Biochemist: The target is the acetolactate synthase 2 regulatory subunit from Actinobacillus: MQQYHLTLKAHQRPETLERILRVVRHRGFELCTLSAEIQQKVLVLSLVVQSSRELSLLVTQLEKLIDIVEVDYNQ

The starting antibody Fv, with its heavy chain (HC) and light chain (LC) each numbered sequentially, is: VH: EVKLVESGGGLVKPGGSLKLSCAASGFDLNQLRLSWVRQTPEKRLEWVATIFGDGGKAYSLDSVKGRFTFFRDNARNTLYLQMSSLRSEDTAMYFCSRFNLLSGKSYWGQGTLVTVSS VL: DVLMTQTPLSLPVGLGDQASISCRSSQSLLHTNGIVFFEWYLQKPGQSPKLLIYKASNRSSGVPDRFSGSGSGTDFTLKISRVEAEDLGVYYCFQSILYTNTFGGGTKLEIK

In silico complex, binder last:
């Protein structure tokens, strides 16, 4: 079980945050903390997640979301 | 070791096309967000685009929208920049780069030169 | 677009001198989440740019502590406490607060 810190930058739309969180859950990652801020239609999201699964499983799916501009992570 | 290598630059007439490549090694490109940055003959740096997801979506300079398109080849671990309707102001050394905000790590290729001239 | 204005354009220095380079943005680069979307890069002759400072004040790995960055809103400064020969080149500031990103026009650090 390992924790990962992610920062995402995304287009802000009504569904954007829910889609991101759905991907986190569906890929088998537990959400530990979440901070979301919107400025000038840019959503910046800070996440701490944990899982025994490899982080690449989450990141590749997040990068496929239409609204995602950046995904950064630290292991 | 992480490496980014650009290729595909050359001399082309205005209105012409070129396809640039950014080949990555030392990490899996399908987990990677990359940017294209160009350096003009006057030594100015311009961010051109950031490519994410499967390579079909990017944010880019307004001046290149509709003219530059991007895609990813996961089997070759390579991102491509297809340039069309090239103008003299597109003349530059083109770099691909990656920056990770959380780790502070930054990677740049050596660049590939594009010259648009009559 | 966010306009980035660097001063000076050219900075002649002697080895061992202190150097100071400024960058001003047309809007705040401090996001409401507390992150400053501002970086400094150095490009030595014949090389690709290299990251020096991210988040306005964090040194990238391997960057000597004689480099320091400051600022949090629209006014940013890079200081070099004792210039060495390997520090010569062109310095660029960079912002990524919105969807499109911009570099400053560059500051050439050169021998007096």
């Amino acid at each position: 079980m390992q924790q990962y810190h992610l920062t995402l930058k995304a287009h802000q739309r009504p569904e954007t945050l829910e889609r991101i969180l759905r991907v986190v859950r569906h890929r088998g990652f537990e959400l530990c903390t979440l901070s979301a801020e919107i400025q000038q239609k840019v959503l910046v999201l800070s996440l701490v997640v944990q899982s025994s699964r490899e982080l690449s499983l989450l990141v590749t799916q997040l990068e496929k979301l239409i609204d995602i501009v950046e995904v950064d992570y630290n292991q | 070791e992480v490496k980014l290598v650009e290729s595909g630059g050359g001399l082309v007439k205005p209105g012409g096309s070129l396809k640039l490549s950014c080949a990555a090694s030392g990490f899996d490109l399908n987990q990677l967000r990359l940017s294209w940055v160009r350096q003009t003959p006057e030594k100015r740096l311009e961010w051109v685009a950031t490519i994410f997801g499967d390579g079909g979506k990017a944010y880019s300079l307004d001046s290149v929208k509709g003219r530059f398109t991007f895609f990813r080849d996961n089997a070759r671990n390579t991102l491509y920049l297809q340039m069309s309707s090239l103008r003299s102001e597109d003349t530059a050394m083109y770099f691909c780069s990656r920056f990770n905000l959380l780790s502070g790590k930054s990677y740049w290729g050596q660049g590939t030169l594009v010259t648009v001239s009559s | 677009d966010v306009l980035m204005t660097q001063t000076p354009l050219s900075l002649p220095v002697g080895l061992g001198d202190q150097a100071s380079i400024s960058c001003r943005s047309s809007q705040s680069l401090l996001h409401t989440n507390g992150i400053v979307f501002f970086e400094w890069y150095l490009q030595k002759p014949g090389q690709s740019p290299k990251l020096l400072i991210y988040k306005a004040s964090n040194r990238s790995s391997g960057v000597p502590d004689r480099f320091s960055g400051s600022g949090s809103g629209t006014d940013f400064t890079l200081k070099i406490s004792r210039v060495e020969a390997e520090d010569l080149g062109v310095y660029y500031c960079f912002q990524s607060i919105l969807y499109t990103n911009t570099f400053g026009g560059g500051t050439k650090l050169e021998i007096k």

Structural biologist: All structures and binding effects here are computational predictions, not experimental measurements.

Biochemist: What's the likely effect of HC D54S?

Structural biologist: Likely no real change. Neither aspartate nor serine at this CDR-H2 position keeps a contact with the target. The starting design remains the parent, the best design so far, on which each step builds.

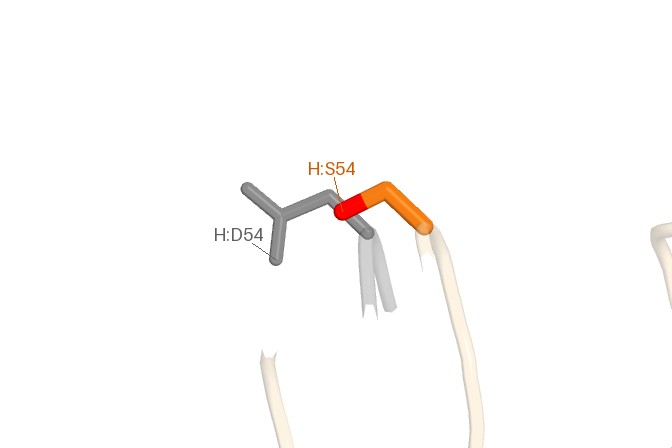
HC D54S is shown with the old side chain gray and the new one orange; target residues, blue in these close-ups, are too distant to appear here. In every panel, a dashed line is a polar contact in that particular model; the text goes by what most predictions agree on, which may be fewer bonds.

Biochemist: Would HC L101F be a step backward?

Structural biologist: No, the prediction is more like standing still. The CDR-H3 leucine only grazes target T7 and D72, whereas phenylalanine rests against target E70 and hydrogen-bonds to it through its own backbone. HC R33 also gains a bond to the backbone of target V69. These additions bring no clear advantage, so the parent stays.

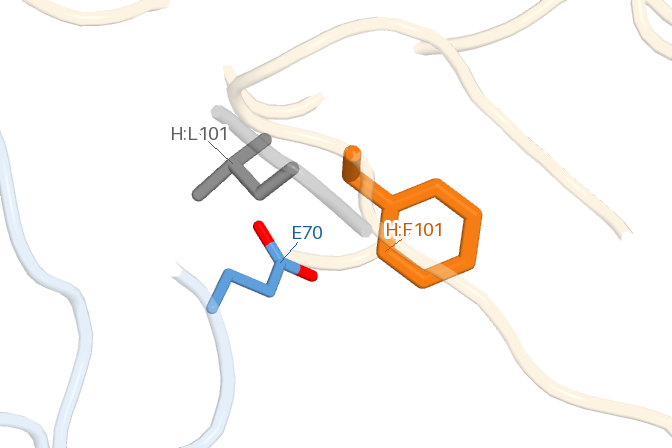
HC L101F is shown beside target E70, with the parent overlaid on the new pose.

Biochemist: Does the antibody bind better with HC R98F?

Structural biologist: No, predicted binding is about the same. Arginine at the base of CDR-H3 brushes target Y73, and phenylalanine has no lasting contact. HC N100 gains a hydrogen bond to the backbone of target V71 and LC T32 meets target Q39, but the substitution is not kept.

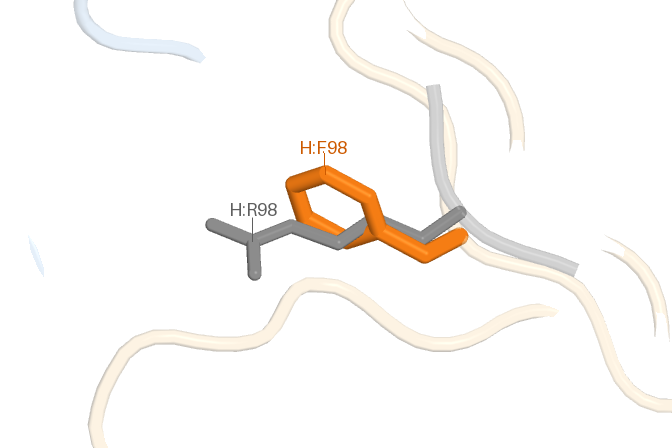
HC R98F is shown with the parent overlaid on the new pose and no target residue near enough to draw.

Biochemist: Does HC T50S + HC R98K + LC L30N make a better or a worse binder?

Structural biologist: A better binder, by prediction, and it becomes the parent. The contacts don't explain why. Neither HC S50 in CDR-H2 nor HC K98 engages the target steadily, and LC N30 in CDR-L1 skims target Q39 just as leucine does. LC L98 even loses its packing against target Q40. No single substitution can take the credit.

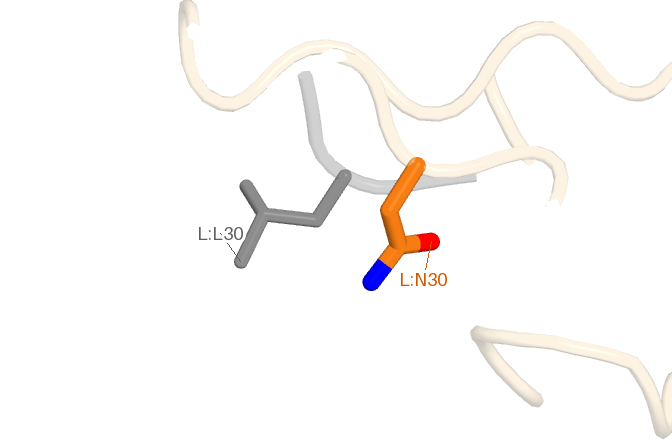
LC L30N is shown with no target residue near enough to draw.

Biochemist: Any binding benefit from HC F52L + HC K57L + LC T32E?

Structural biologist: None. It's a predicted liability, and the parent stays. In CDR-H2, HC F52 lies against target I68 and V69, which leucine hardly reaches, and replacing HC K57 removes its contact with target I66. LC E32 puts a negative charge beside target E37, while HC Y59 lets go of target H11. Both poorer packing and charge repulsion could contribute.

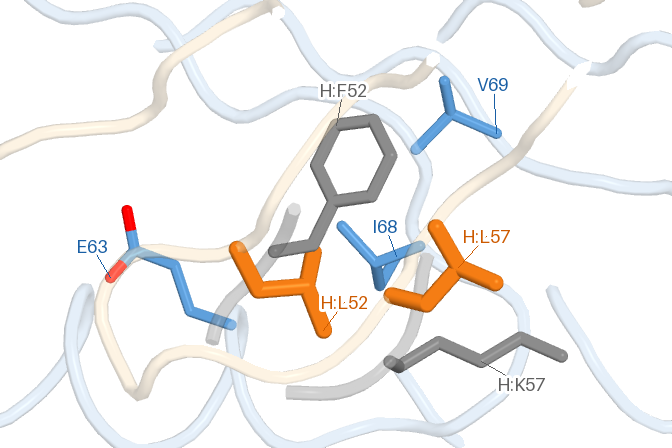
HC F52L + HC K57L is shown near target E63, I68 and V69, with the parent overlaid on the new pose.

Biochemist: Is the HC L32H variant expected to keep, gain or lose binding?

Structural biologist: Likely to lose binding, so leucine stays. Either residue at this CDR-H1 position only grazes target E63. Elsewhere, HC R33 gains a salt bridge to target E70 and LC L98 regains target Q40, so the contacts leave the loss unexplained.

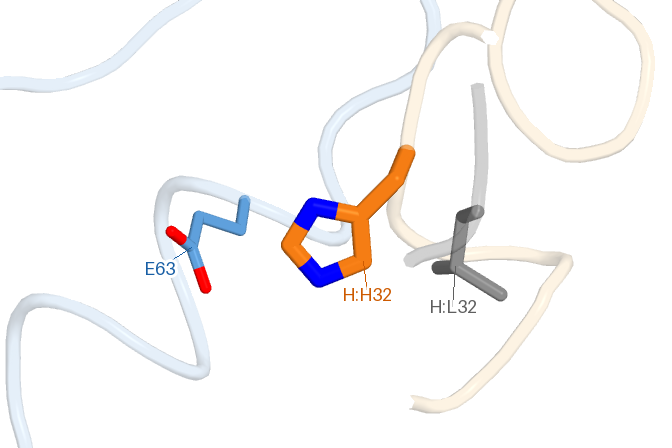
HC L32H is shown near target E63, with the parent overlaid on the new pose.

Biochemist: What's the likely effect of HC L102R + LC Q27L + LC H31S?

Structural biologist: Likely a large loss in binding, and the set is dropped. In the parent, HC L102 in CDR-H3 leans on target D72. In CDR-L1, LC Q27 hydrogen-bonds to target Q40, and LC H31 sits against target E37 and V44. Leucine cannot make that side-chain bond, and serine offers less surface than histidine. However, the variant cannot be placed reliably on the target, so its contacts are unknown.

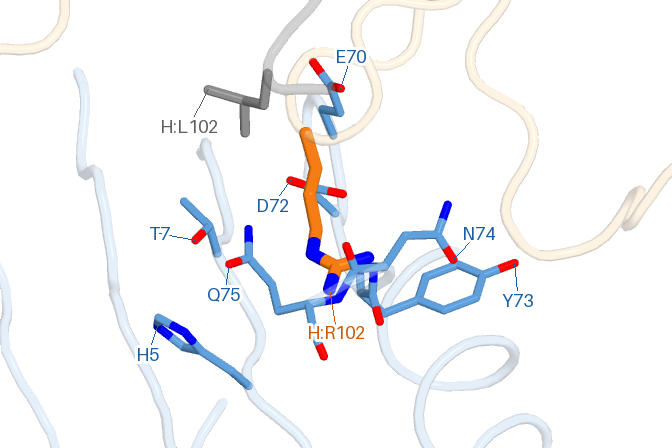
HC L102R is overlaid on the parent's pose, among target H5, T7, E70, D72, Y73, N74 and Q75.

Biochemist: Would HC Y59W + LC S96A + LC I97T be a step backward?

Structural biologist: Yes, predicted binding worsens, and the parent stays. Tryptophan keeps tyrosine's hydrogen bond and packing with target H11. In CDR-L3, LC A96 preserves the bond to target K9, which uses the antibody's backbone, while LC T97 loses a faint touch on that lysine. The pose shifts and LC Y99 comes off target V69, which may matter more than the local changes.

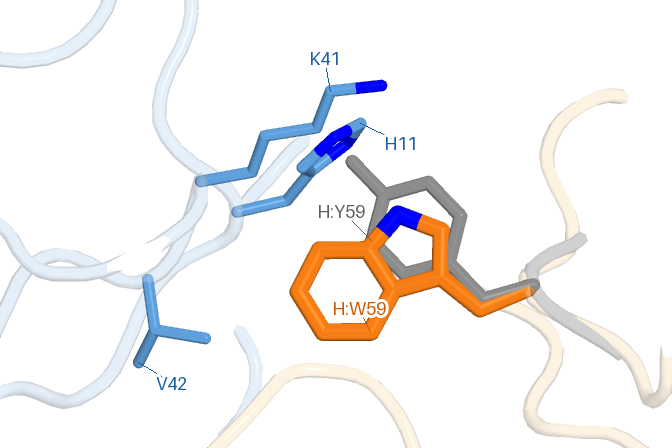
HC Y59W is shown near target H11, K41 and V42, with the parent overlaid on the new pose.

Biochemist: Does the antibody bind better with HC L101S?

Structural biologist: Yes, it is predicted to bind better, and this becomes the parent. Leucine has no steady partner here, whereas serine hydrogen-bonds to target K9 and E70, and its backbone also bonds to E70. A small hydroxyl that both donates and accepts seems well suited to this charged pair. The pose shifts too: HC N100 meets target E70 and bonds to the backbone of V71, and HC L102 reaches target L8.

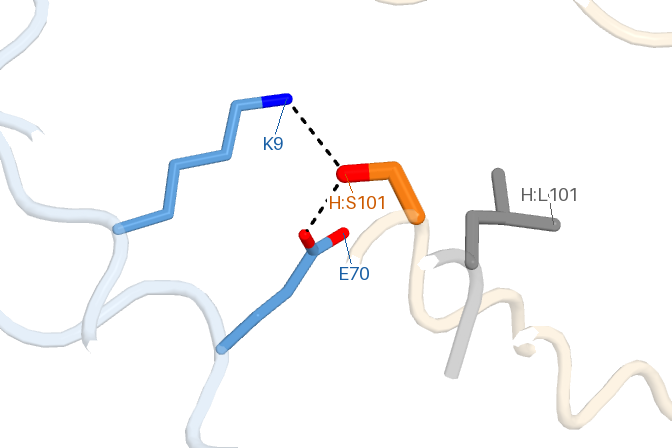
HC L101S is shown with target K9 and E70.

Biochemist: Any binding benefit from HC D54S on this parent?

Structural biologist: Yes, a predicted benefit, and it is carried forward. Neither residue holds a direct contact, though HC K57 now settles against target H11 and LC Y99 loses a bond to the backbone of target K41. The cause is unclear. Since the same substitution is neutral in the starting design, its value apparently depends on the surrounding sequence or pose.

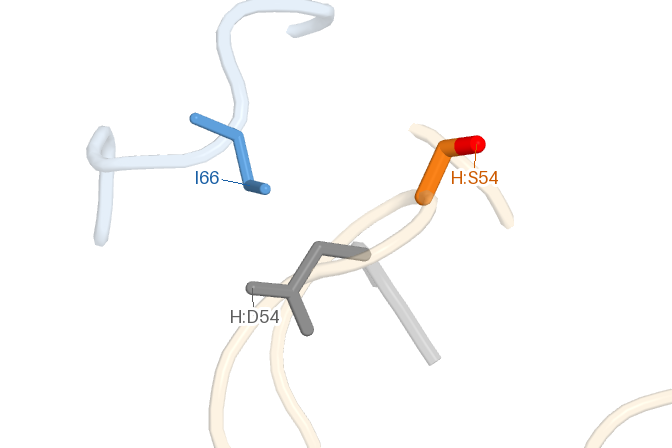
HC D54S is shown near target I66.

Biochemist: Is HC F52L alone expected to keep, gain or lose binding?

Structural biologist: Likely to lose binding, so phenylalanine stays. Its ring spans target H11 and V69, while leucine reaches only V69. HC K57 also leaves target H11, LC T32 leaves target Q39, and LC Y99 loses a bond to the backbone of target A10. The broad aromatic face probably fills this spot better than a branched side chain.

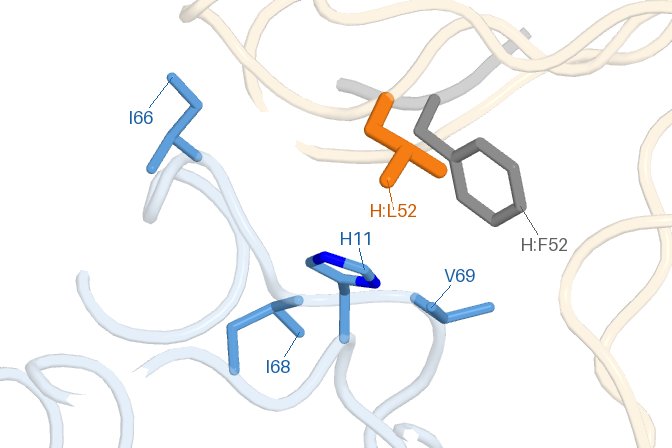
HC F52L is shown with target H11, I66, I68 and V69.

Biochemist: What's the likely effect of HC L102F?

Structural biologist: Likely a loss in binding, and the parent stays. Phenylalanine retains leucine's contacts with target T7, L8, K9, E70 and D72, and adds V44. But HC N100 loses its packing with target E70, HC S103 with target D72, and HC K57 with target H11. In this setting, the larger ring may fit at its neighbours' expense.

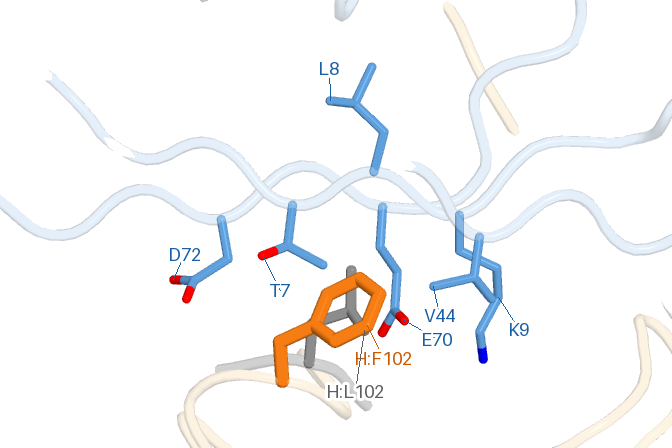
HC L102F is shown with target T7, L8, K9, V44, E70 and D72.

Biochemist: Would HC Q31L + HC G53A + HC L102F be a step backward?

Structural biologist: No, a predicted step forward, and all three enter the parent. HC L31 in CDR-H1 gives up glutamine's contact with target E63, which HC A53 now brushes. HC F102 lies against target T7, K9, V44 and E70.

The pose shifts, bringing hydrogen bonds from HC Y59 to the backbone of target I66, from HC N100 to target D72, and from the LC S28 backbone to target Q40. HC K57 and Y59 both leave target H11. Since HC L102F alone is unfavourable, one or both companions may help accommodate the ring.

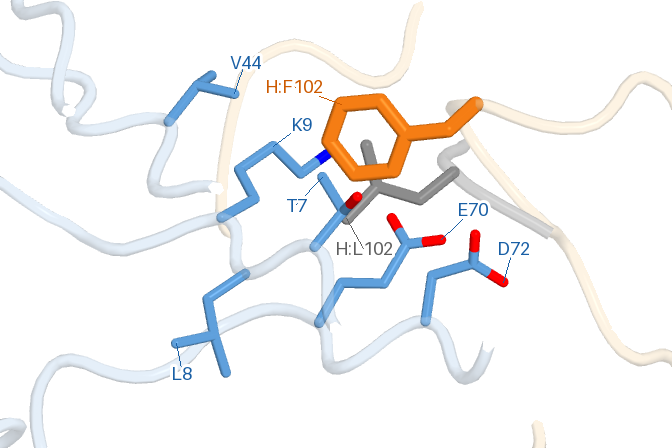
HC L102F is shown in the combined variant with target T7, L8, K9, V44, E70 and D72.

Biochemist: Does HC S101H + LC N30A + LC F37W make a better or a worse binder?

Structural biologist: A far worse one, by prediction, so it is set aside. Histidine keeps a side-chain bond to target E70 but lacks serine's bond to target K9 and its backbone bond to E70. LC A30 still bonds to target Q40 through its backbone, and LC W37 adds target V44 to K9 and V42. Despite some new contacts elsewhere, the salt bridge from HC R33 to target E70 breaks. Disruption of that polar network is a plausible cause.

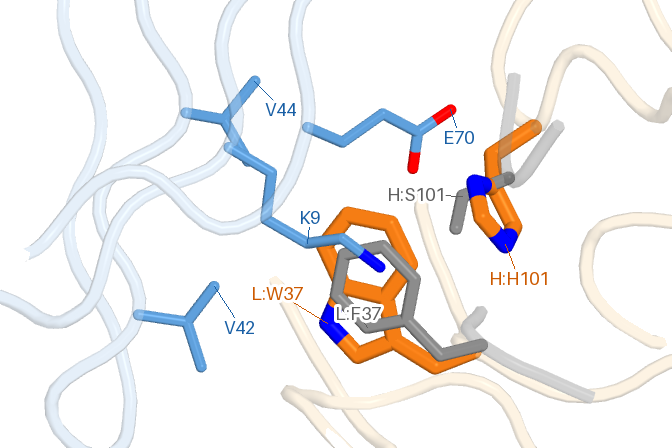
LC F37W + HC S101H is shown with target K9, V42, V44 and E70.

Biochemist: Any binding benefit from HC S101V + LC S28M + LC I35V?

Structural biologist: None. It's a computed liability, and the parent stays. Valine has no hydroxyl, and the bonds from HC S101 to target K9 and E70 vanish. In CDR-L1, LC M28 loses the backbone bond to target Q40, and LC V35 loses a light touch on target V44. The missing hydrogen bonds probably matter, though their effects aren't isolated.

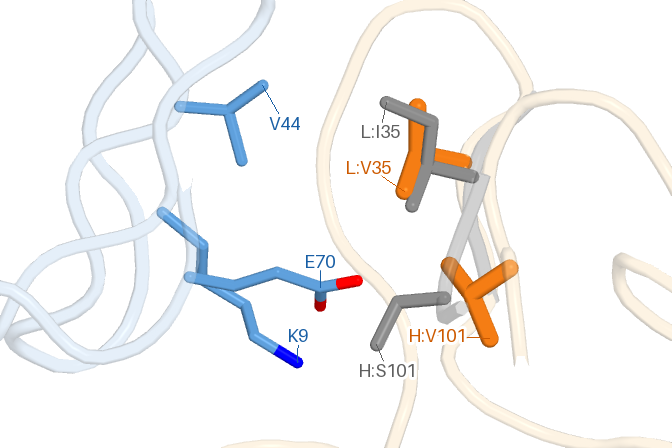
HC S101V + LC I35V is shown with target K9, V44 and E70.

Biochemist: Is HC F52L + HC F99N + HC S101G expected to keep, gain or lose binding?

Structural biologist: Likely to lose binding, so none is kept. HC L52 holds target E63 but releases V69, HC N99 in CDR-H3 loses a marginal contact with target E70, and glycine makes none of serine's bonds. HC F102 also comes away from target K9 and E70. New contacts, including a hydrogen bond from HC S54 to target E63, apparently don't compensate.

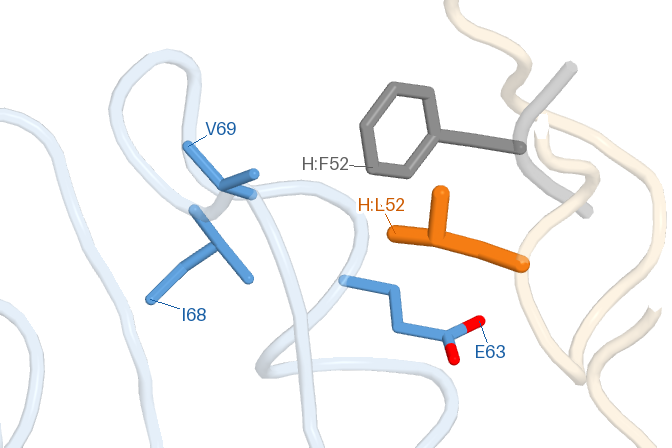
HC F52L is shown with target E63, I68 and V69.

Biochemist: What's the likely effect of HC F52L + LC S28W + LC Y99R?

Structural biologist: Likely a large loss in binding, leaving the parent unchanged. HC L52 again misses target V69. LC W28 rests against target Q40, but the backbone bonds to that glutamine from LC positions 28 and 30 disappear. In CDR-L3, LC R99 keeps tyrosine's packing with target H11 and V69 and adds a bond to the backbone of target I66. The damage may therefore lie mainly at the other sites, though arginine isn't tested alone.

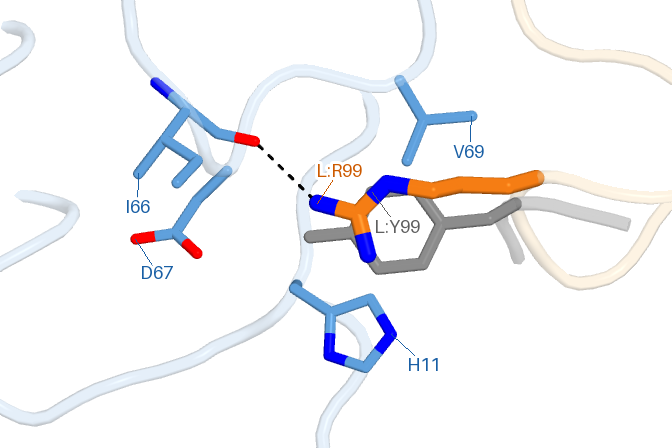
LC Y99R is shown with target H11, I66, D67 and V69.

Biochemist: Would HC Y59N + HC S101P + LC I97F be a step backward?

Structural biologist: Yes, predicted binding worsens greatly, and the parent stays. Proline has neither a hydroxyl nor a backbone NH, and it touches target D72 instead of bonding to K9 and E70. HC N59 bonds to the target backbone at V69 rather than I66. LC F97 gains a backbone bond to target K9 and contact with Q39. The pose shifts, HC N100 loses its bond to target D72, and HC F102 leaves target K9 and V44. The CDR-H3 losses plausibly outweigh the gains.

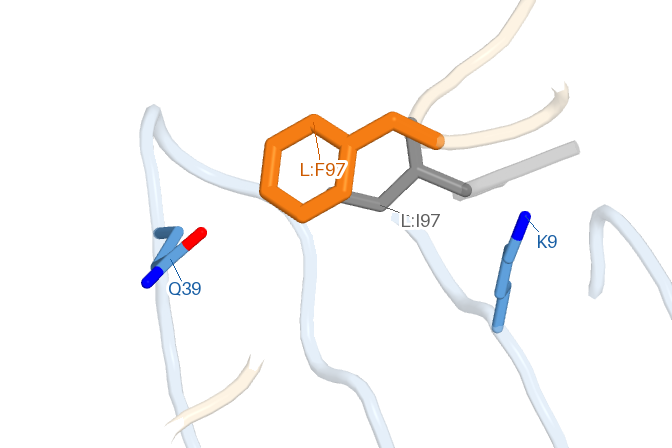
LC I97F is shown near target K9 and Q39, with the parent overlaid on the new pose.

Biochemist: Which design is best overall?

Structural biologist: The one carrying HC Q31L + T50S + G53A + D54S + R98K + L101S + L102F and LC L30N. It is predicted to bind far better than the start, with a confidently modelled interface: VH: EVKLVESGGGLVKPGGSLKLSCAASGFDLNLLRLSWVRQTPEKRLEWVASIFASGGKAYSLDSVKGRFTFFRDNARNTLYLQMSSLRSEDTAMYFCSKFNSFSGKSYWGQGTLVTVSS VL: DVLMTQTPLSLPVGLGDQASISCRSSQSLNHTNGIVFFEWYLQKPGQSPKLLIYKASNRSSGVPDRFSGSGSGTDFTLKISRVEAEDLGVYYCFQSILYTNTFGGGTKLEIK

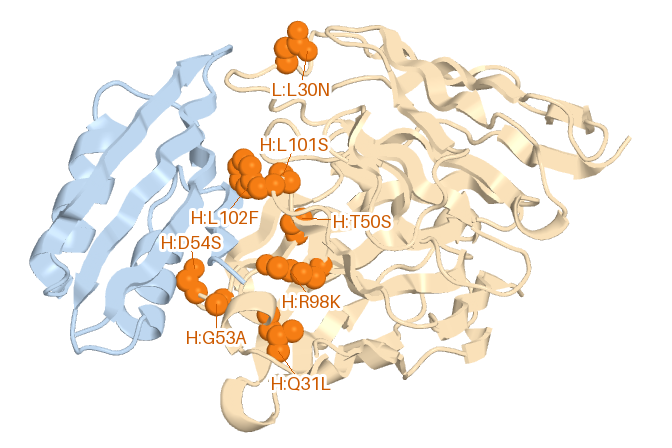
The final complex is shown with the target pale blue, the antibody pale orange and side chains that differ from the start as orange spheres.

Biochemist: What does this target want from a binder?

Structural biologist: The predictions favour a polar network on the target's strands. Its clearest element is a small hydroxyl at HC 101, linking target K9 and E70. Around it, the positive HC R33 pairs with target E70, and the HC N100 amide bonds to target D72.

They also favour aromatic and hydrophobic packing nearby: HC F52 against target E63 and V69, LC L98 and Y99 against target H11 and V69, and LC F37 against target K9 and V42. Phenylalanine at HC 102 is favoured only in the company of HC Q31L + G53A. LC H31 lies along target E37 to Q39, V42 and V44, the backbones of LC S28 and N30 hold target Q40, and HC Y59 bonds to the backbone of target I66.

The predictions argue against leucine at HC 52 and histidine at HC 32. With less certainty, because those substitutions come in groups, they also discourage replacing HC S101, LC S28 or LC H31, or placing an acid beside target E37. An added contact is best judged by whether the rest of this interface survives it.